The target was the transcriptional regulator HTH-type FeoC domain-containing protein from Pseudomonadota.

Target sequence: MILSRVSAYLKQHRQASLLDMSIGLDTDAEALRGMLDVLQRKGRVHKLPSGTACGGGCNKCSSDTIELYAWAGPA

Starting minibinder sequence: NPLTPEERIIDEALKKKFMKMVVILGKDLMKGYSKEEFEELFNALKIVIRNMRIEQAMEVMAELIMEFFDMSEEEYEKAAEKGMKKAN

Modelled complex:
């Protein structure tokens, strides 16, 4: 079940880029974006603001090109 | 892997019928929801069906509908069966 796998992936990793999820779940990034929009409406995930550091505070990445999501559902 | 021309015709026909069912089901379920909320869900469903083969898309879209409306699998199956009957 793909939607449950997306939720589990983010719950485990706490934070992941759209690209990381696309690769890790072998799922098209556009389809994932649609799923994440619904999960965000339901309070399961948050899309993080532009400029949020990737996992360690490195800011050499373009903030406009990285879509980052965090788990926000039950622990 | 792109679909063959024959597979694409069948896939697109099934997607059209399934989307018709989703619209009918959505009209029944959107009582108590704003038009904007329904449009958000419907836009997400359109993205999914466009980017997957019908068999996988149906599973994902069912999961999204159930999550959005807080439905059990039984409730979804009943609503989907009713909508599919009307879509024929």
């Amino acid at each position: 079940m793909i939607l449950s796998r997306v939720s589990a992936y983010l719950k485990q990793h706490r934070q992941a880029s759209l690209l990381d999820m696309s690769i890790g779940l072998d799922t098209d990034a556009e389809a994932l974006r649609g799923m994440l929009d619904v999960l965000q409406r339901k309070g399961r995930v948050h899309k993080l603001p532009s400029g949020t550091a990737c996992g360690g505070g490195c800011n050499k990445c373009s903030s406009d090109t990285i879509e980052l999501y965090a788990w926000a559902g039950p622990a | 892997n792109p679909l063959t021309p024959e597979e694409r015709i069948i896939d697109e026909a099934l997607k059209k019928k399934f989307m018709k069912m989703v619209v009918i089901l959505g009209k029944d379920l959107m009582k108590g929801y704003s038009k904007e909320e329904f449009e958000e869900l419907f836009n997400a469903l359109k993205i999914v069906i466009r980017n997957m083969r019908i068999e996988q898309a149906m599973e994902v879209m069912a999961e999204l509908i159930m999550e959005f409306f807080d439905m059990s699998e039984e409730e979804y199956e009943k609503a989907a069966e009713k909508g599919m009957k009307k879509a024929n």

All structures and binding effects described here were predicted by computation, and none was measured in an experiment.

The first step, E63Y, was predicted to be strongly deleterious. In the starting design, Glu63 on binder helix 3 lay against target Met1 and Leu3 and hydrogen-bonded to the backbone of Ile2 and Leu3. Tyrosine left no reliably modelled complex. A carboxylate suits the exposed backbone NH groups at the start of a target helix, and a bulky ring probably could not take its place.

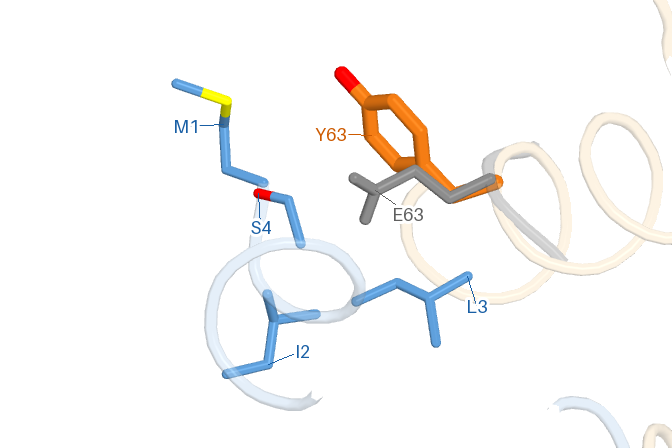
E63Y beside target Met1, Ile2, Leu3 and Ser4, with the old side chain in gray, the new one in orange and target residues in blue. Only one of the repeated predictions is pictured each time, with dashes for its possible hydrogen bonds; the description keeps to bonds found in a majority of the models.

L64V, also on helix 3, was predicted to be deleterious, so the starting design remained the current lead. Binder Leu64 rested on a hydrophobic patch formed by target Leu3, Met35 and Val38. The variant could not be placed with confidence, but the shorter, branched valine may have filled this patch less well.

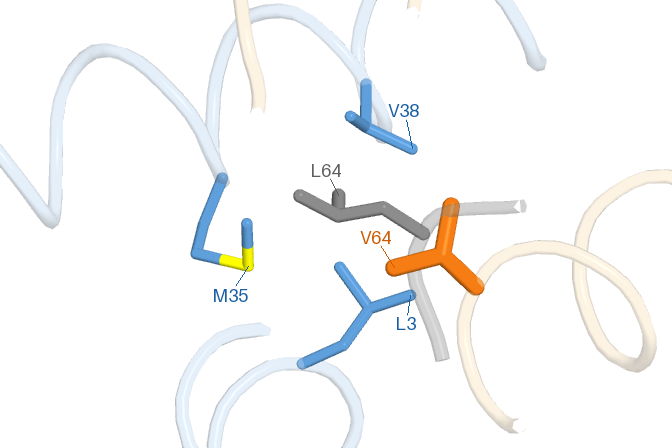
L64V with target Leu3, Met35 and Val38.

The prediction for E63H was deleterious too. Its binding geometry was uncertain, leaving the fate of the hydrogen bonds to the target's Ile2 and Leu3 backbone unknown. Histidine can accept a hydrogen bond, but it lacks glutamate's negative charge and flexible reach, which plausibly mattered here.

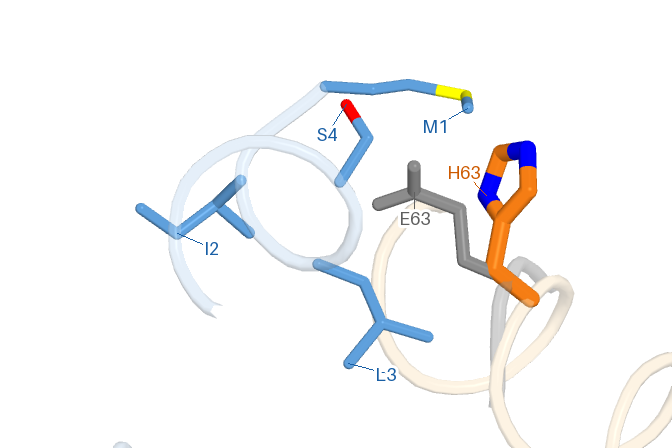
E63H near target Met1 through Ser4.

On binder helix 2, E40D was predicted to be neutral and was not kept. Glu40 formed a salt bridge with target Arg41, and Asp40 preserved it while also packing against that arginine. Either length of acidic side chain apparently served.

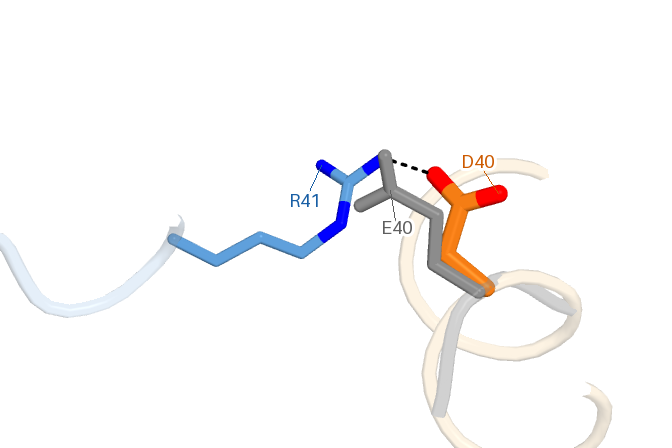
E40D next to target Arg41.

E63M came out as strongly deleterious in the prediction, with no dependable bound arrangement. Methionine is flexible and might have reproduced glutamate's packing against target Met1 and Leu3, but it is a poor partner for backbone NH groups. This suggested that packing alone was not enough at binder position 63.

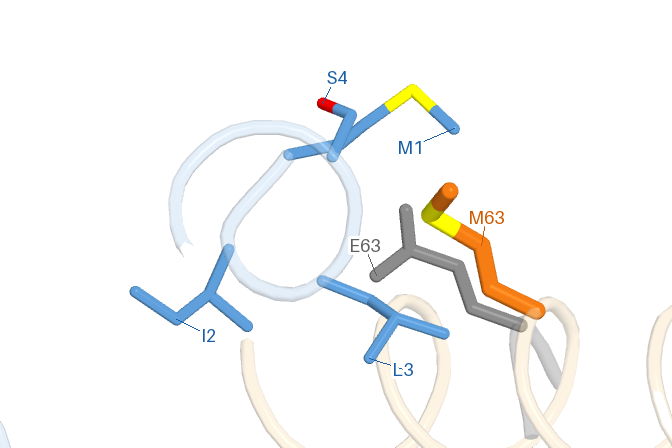
E63M alongside target Met1, Ile2, Leu3 and Ser4.

The replacement E67H was predicted to be strongly deleterious. Glu67 on binder helix 3 touched target Leu3 and formed a salt bridge with Arg44. No trustworthy complex emerged with histidine, which is mostly uncharged, so loss of the charge pair was a likely cause.

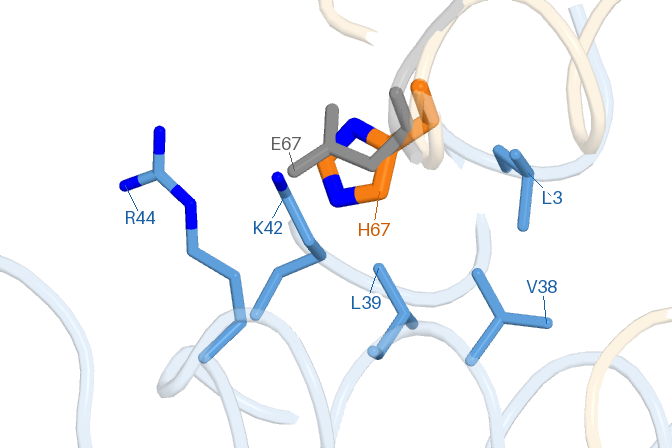
E67H among target Leu3, Val38, Leu39, Lys42 and Arg44.

V60T was predicted to be beneficial and became the current lead. Val60 on binder helix 3 had contacted target Ile2 and Met35, whereas Thr60 touched only Met35. Elsewhere, binder Glu63 gained a hydrogen bond to the backbone of target Ser4, and binder Phe68 lost its contact with target Val38. Threonine has valine's shape with a hydroxyl in place of a methyl, and this small change may have let Glu63 settle better against the target helix.

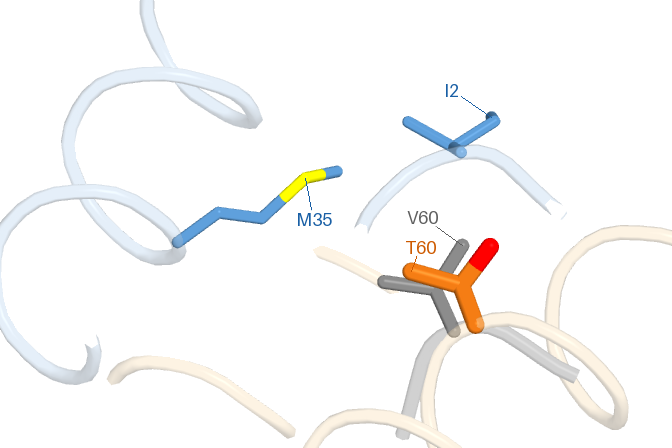
V60T with target Ile2 and Met35.

Made on the lead that now carried Thr60, F68S was predicted to be strongly deleterious. Phe68 on binder helix 3 hydrogen-bonded through its own backbone to target Lys42, and the serine variant had no well-defined placement. Serine has the same backbone groups, so that bond did not explain the result. The large ring may have helped hold this end of the helix in position.

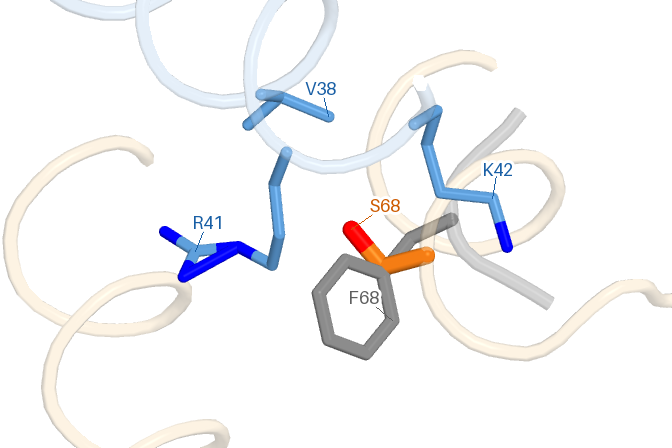
F68S near target Val38, Arg41 and Lys42.

A strongly deleterious effect was also predicted for D70P. Asp70, in the binder loop after helix 3, formed a salt bridge with target Lys42. Proline removes the charge and restricts the backbone, and either change could explain why the complex was no longer modelled reliably.

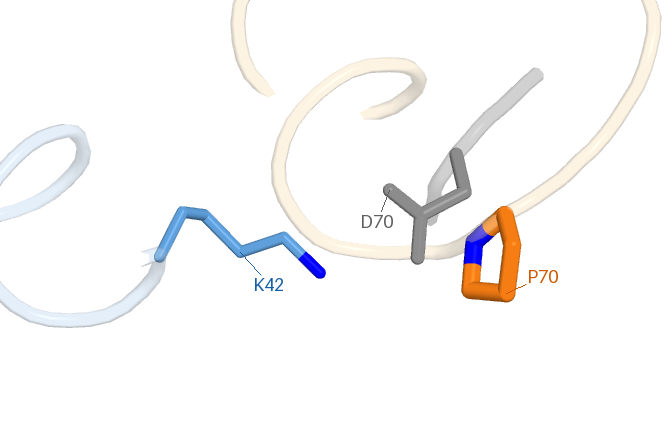
D70P beside target Lys42.

E63Q was predicted to be deleterious. Binder Gln63 still touched target Leu3, but it hydrogen-bonded to the backbone of Met1 instead of Ile2, Leu3 and Ser4. Binder Thr60 lost contact with target Met35, while binder Phe68 regained target Val38 and lost its bond to Lys42. Because glutamine nearly matches glutamate in shape, the result pointed to the carboxylate itself as important.

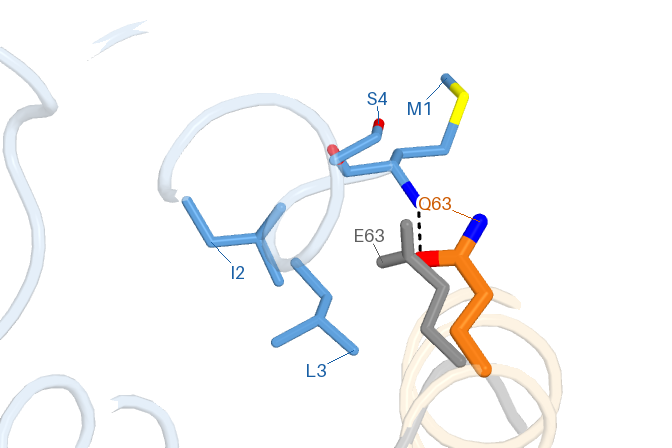
E63Q with target Met1 through Ser4.

The T60N step was predicted to be deleterious, and the binder kept Thr60. Asn60 gave up target Met35 to lie against Ile2 and hydrogen-bond to its backbone. On helix 2, binder Val48 gained target Gly34 and Met35, and binder Asn51 gained Glu30, but binder Glu37, Ala44 and Ile47 lost their packing against target Arg41, Gly34 and Glu30, respectively. The new hydrogen bond seemingly came with a poorer overall fit.

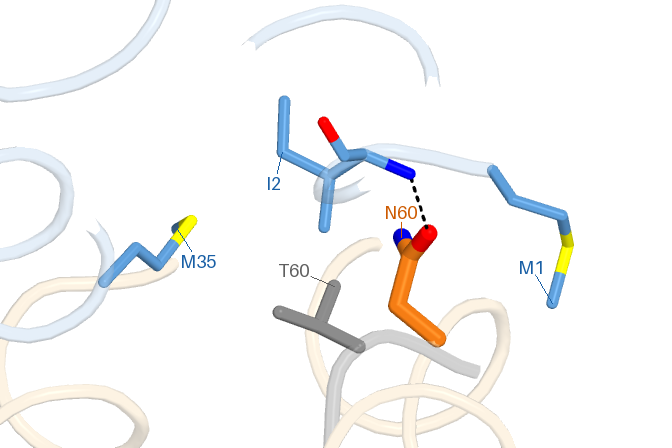
T60N near target Met1, Ile2 and Met35.

For L64F, the predicted effect was deleterious. Binder Phe64 retained target Leu3 and Met35 but lost Val38. Binder Val48 picked up target Met35 as Thr60 lost it, and binder Glu63 no longer bonded to the backbone of target Ile2. With valine and phenylalanine both faring worse, the patch appeared to favor leucine's particular size and shape.

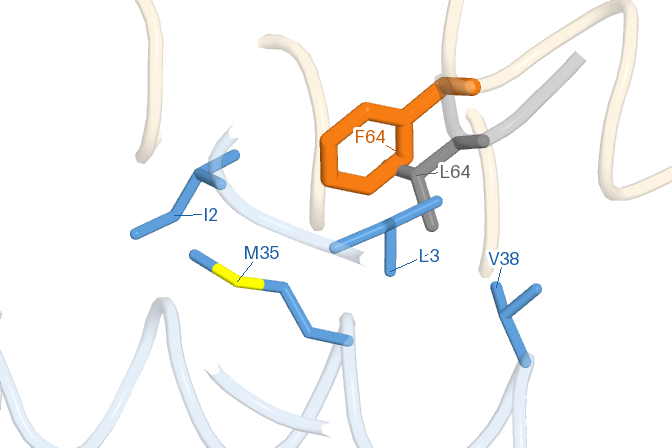
L64F among target Ile2, Leu3, Met35 and Val38.

F68I was predicted to be deleterious. Binder Ile68 contacted target Val38 but lacked the backbone hydrogen bond to Lys42. Although binder Val48 gained target Met35, binder Glu37 lost its packing and salt bridge with target Arg41, and binder Ala44 came away from target Gly34. The penalty was smaller than with serine, suggesting that hydrophobic bulk partly substituted for the ring.

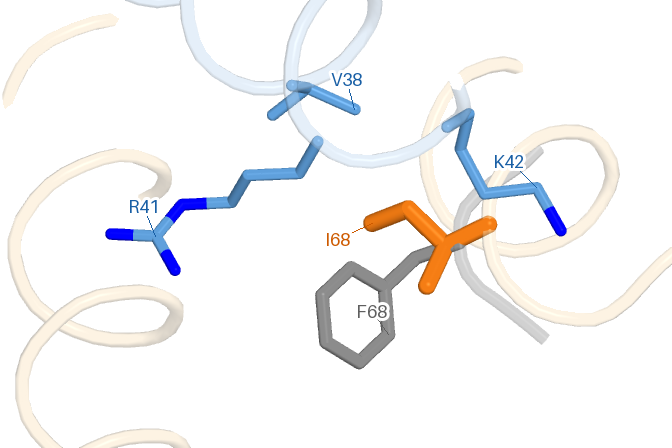
F68I beside target Val38, Arg41 and Lys42.

R53P, in a binder loop, was predicted to be neutral, and the current lead was unchanged. Neither arginine nor proline made a persistent contact with the target. Unlike position 70, this site had no interface salt bridge to lose, which may be why it tolerated proline.

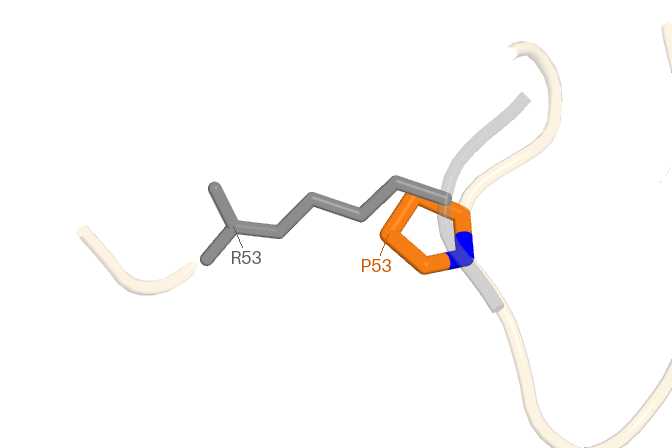
R53P, with no target residue near enough to be drawn.

The charge reversal E67K was predicted to be strongly deleterious. In the current lead, binder Glu67 lay against target Leu3 and Leu39 and paired with Arg44. Lysine gave no credible bound structure, and would probably be repelled by Arg44 and nearby target Lys42. Together with E67H, this argued for a negative charge here.

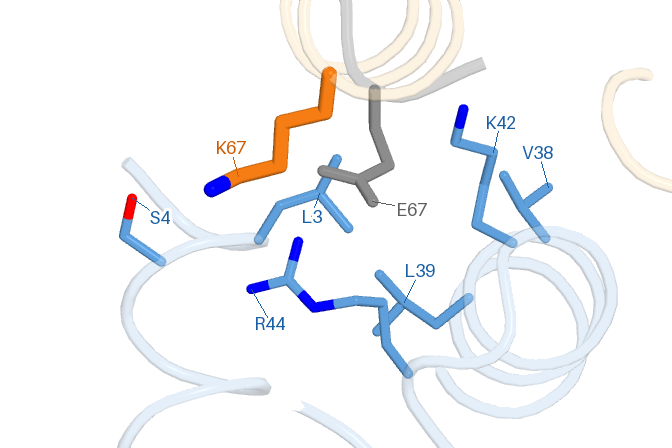
E67K with target Leu3, Ser4, Val38, Leu39, Lys42 and Arg44.

With E63V, the prediction was again strongly deleterious, and the binder's position was left unresolved. Valine is short and nonpolar, so it presumably could not replace glutamate's hydrogen bonds to the backbone of target Ile2, Leu3 and Ser4.

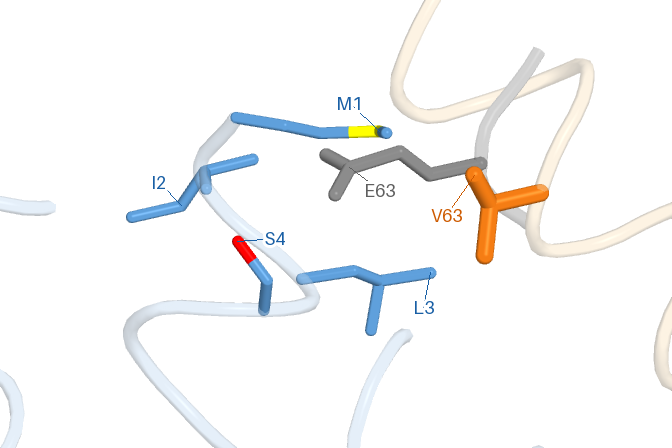
E63V beside target Met1 through Ser4.

E63L was likewise predicted to be strongly deleterious, with no reliable complex to inspect. Leucine is longer than valine and better suited to a helix, yet its side chain offers the target backbone no acceptor either. The simplest reading of every replacement tried at binder position 63 was that the start of the target helix favored a carboxylate.

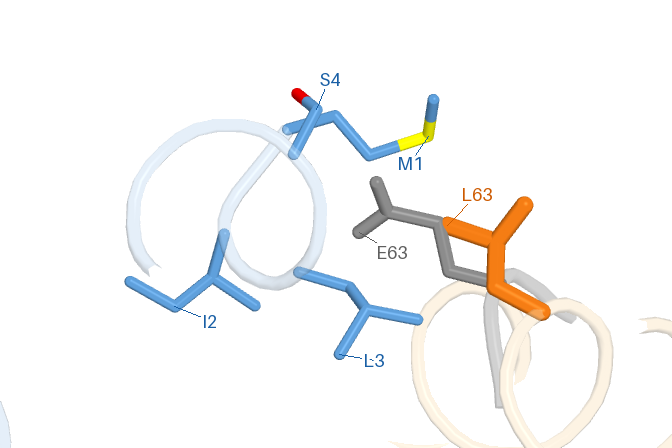
E63L near target Met1, Ile2, Leu3 and Ser4.

I47K was predicted to be strongly beneficial and was carried forward. Ile47 on binder helix 2 had touched target Glu30 and Ala31. Lys47 instead ran along Glu30, Arg33 and Gly34 and formed a salt bridge with target Asp37. Binder Val48 also gained target Met35, and binder Asn51 gained target Asp28 and Glu30. Lysine's long aliphatic stem probably preserved packing while carrying its charge to an acid that isoleucine could not engage.

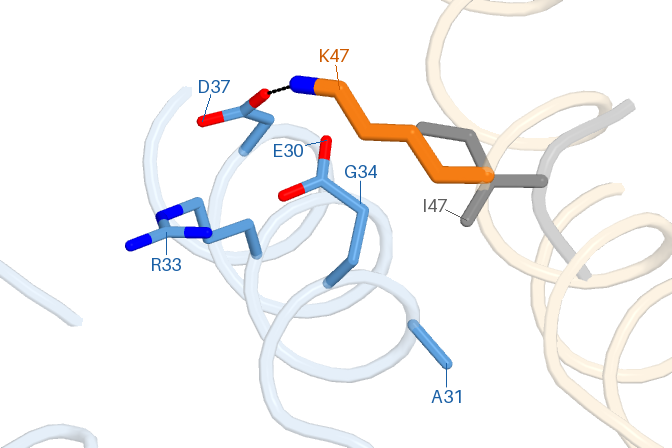
I47K with target Glu30, Ala31, Arg33, Gly34 and Asp37.

The best design overall was V60T+I47K, which was predicted to be far better than the start and had a confidently modelled interface.

Final sequence: NPLTPEERIIDEALKKKFMKMVVILGKDLMKGYSKEEFEELFNALKKVIRNMRIEQAMETMAELIMEFFDMSEEEYEKAAEKGMKKAN

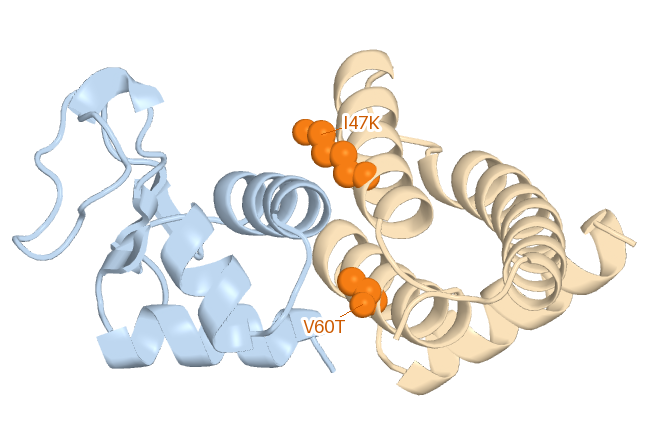
The whole final complex, with the target in pale blue, the binder in pale orange and side chains that differ from the start as orange spheres.

Against this target, the predictions favored a closely fitted hydrophobic center bordered by well-placed charges. On binder helix 3, they favored glutamate at position 63, which in the final model hydrogen-bonded to the target backbone from Met1 to Ser4. Leucine at 64 covered target Leu3, Met35 and Val38, threonine at 60 did better than valine or asparagine, and phenylalanine at 68 did better than isoleucine or serine beside target Val38, Arg41 and Lys42.

The target's basic residues were matched by binder acids: Glu67 for Arg44, Asp70 for Lys42, and Glu37 and Glu40 for Arg41. Aspartate served about equally at position 40, and position 37 was never varied. Target Asp37 favored the opposite charge, supplied by a long lysine at binder position 47.

The predictions disfavored aromatic, aliphatic or even amide side chains at binder position 63, histidine or lysine at 67, and proline at 70. They also argued against shrinking or enlarging Leu64 and against trading the ring at 68 for a small polar group.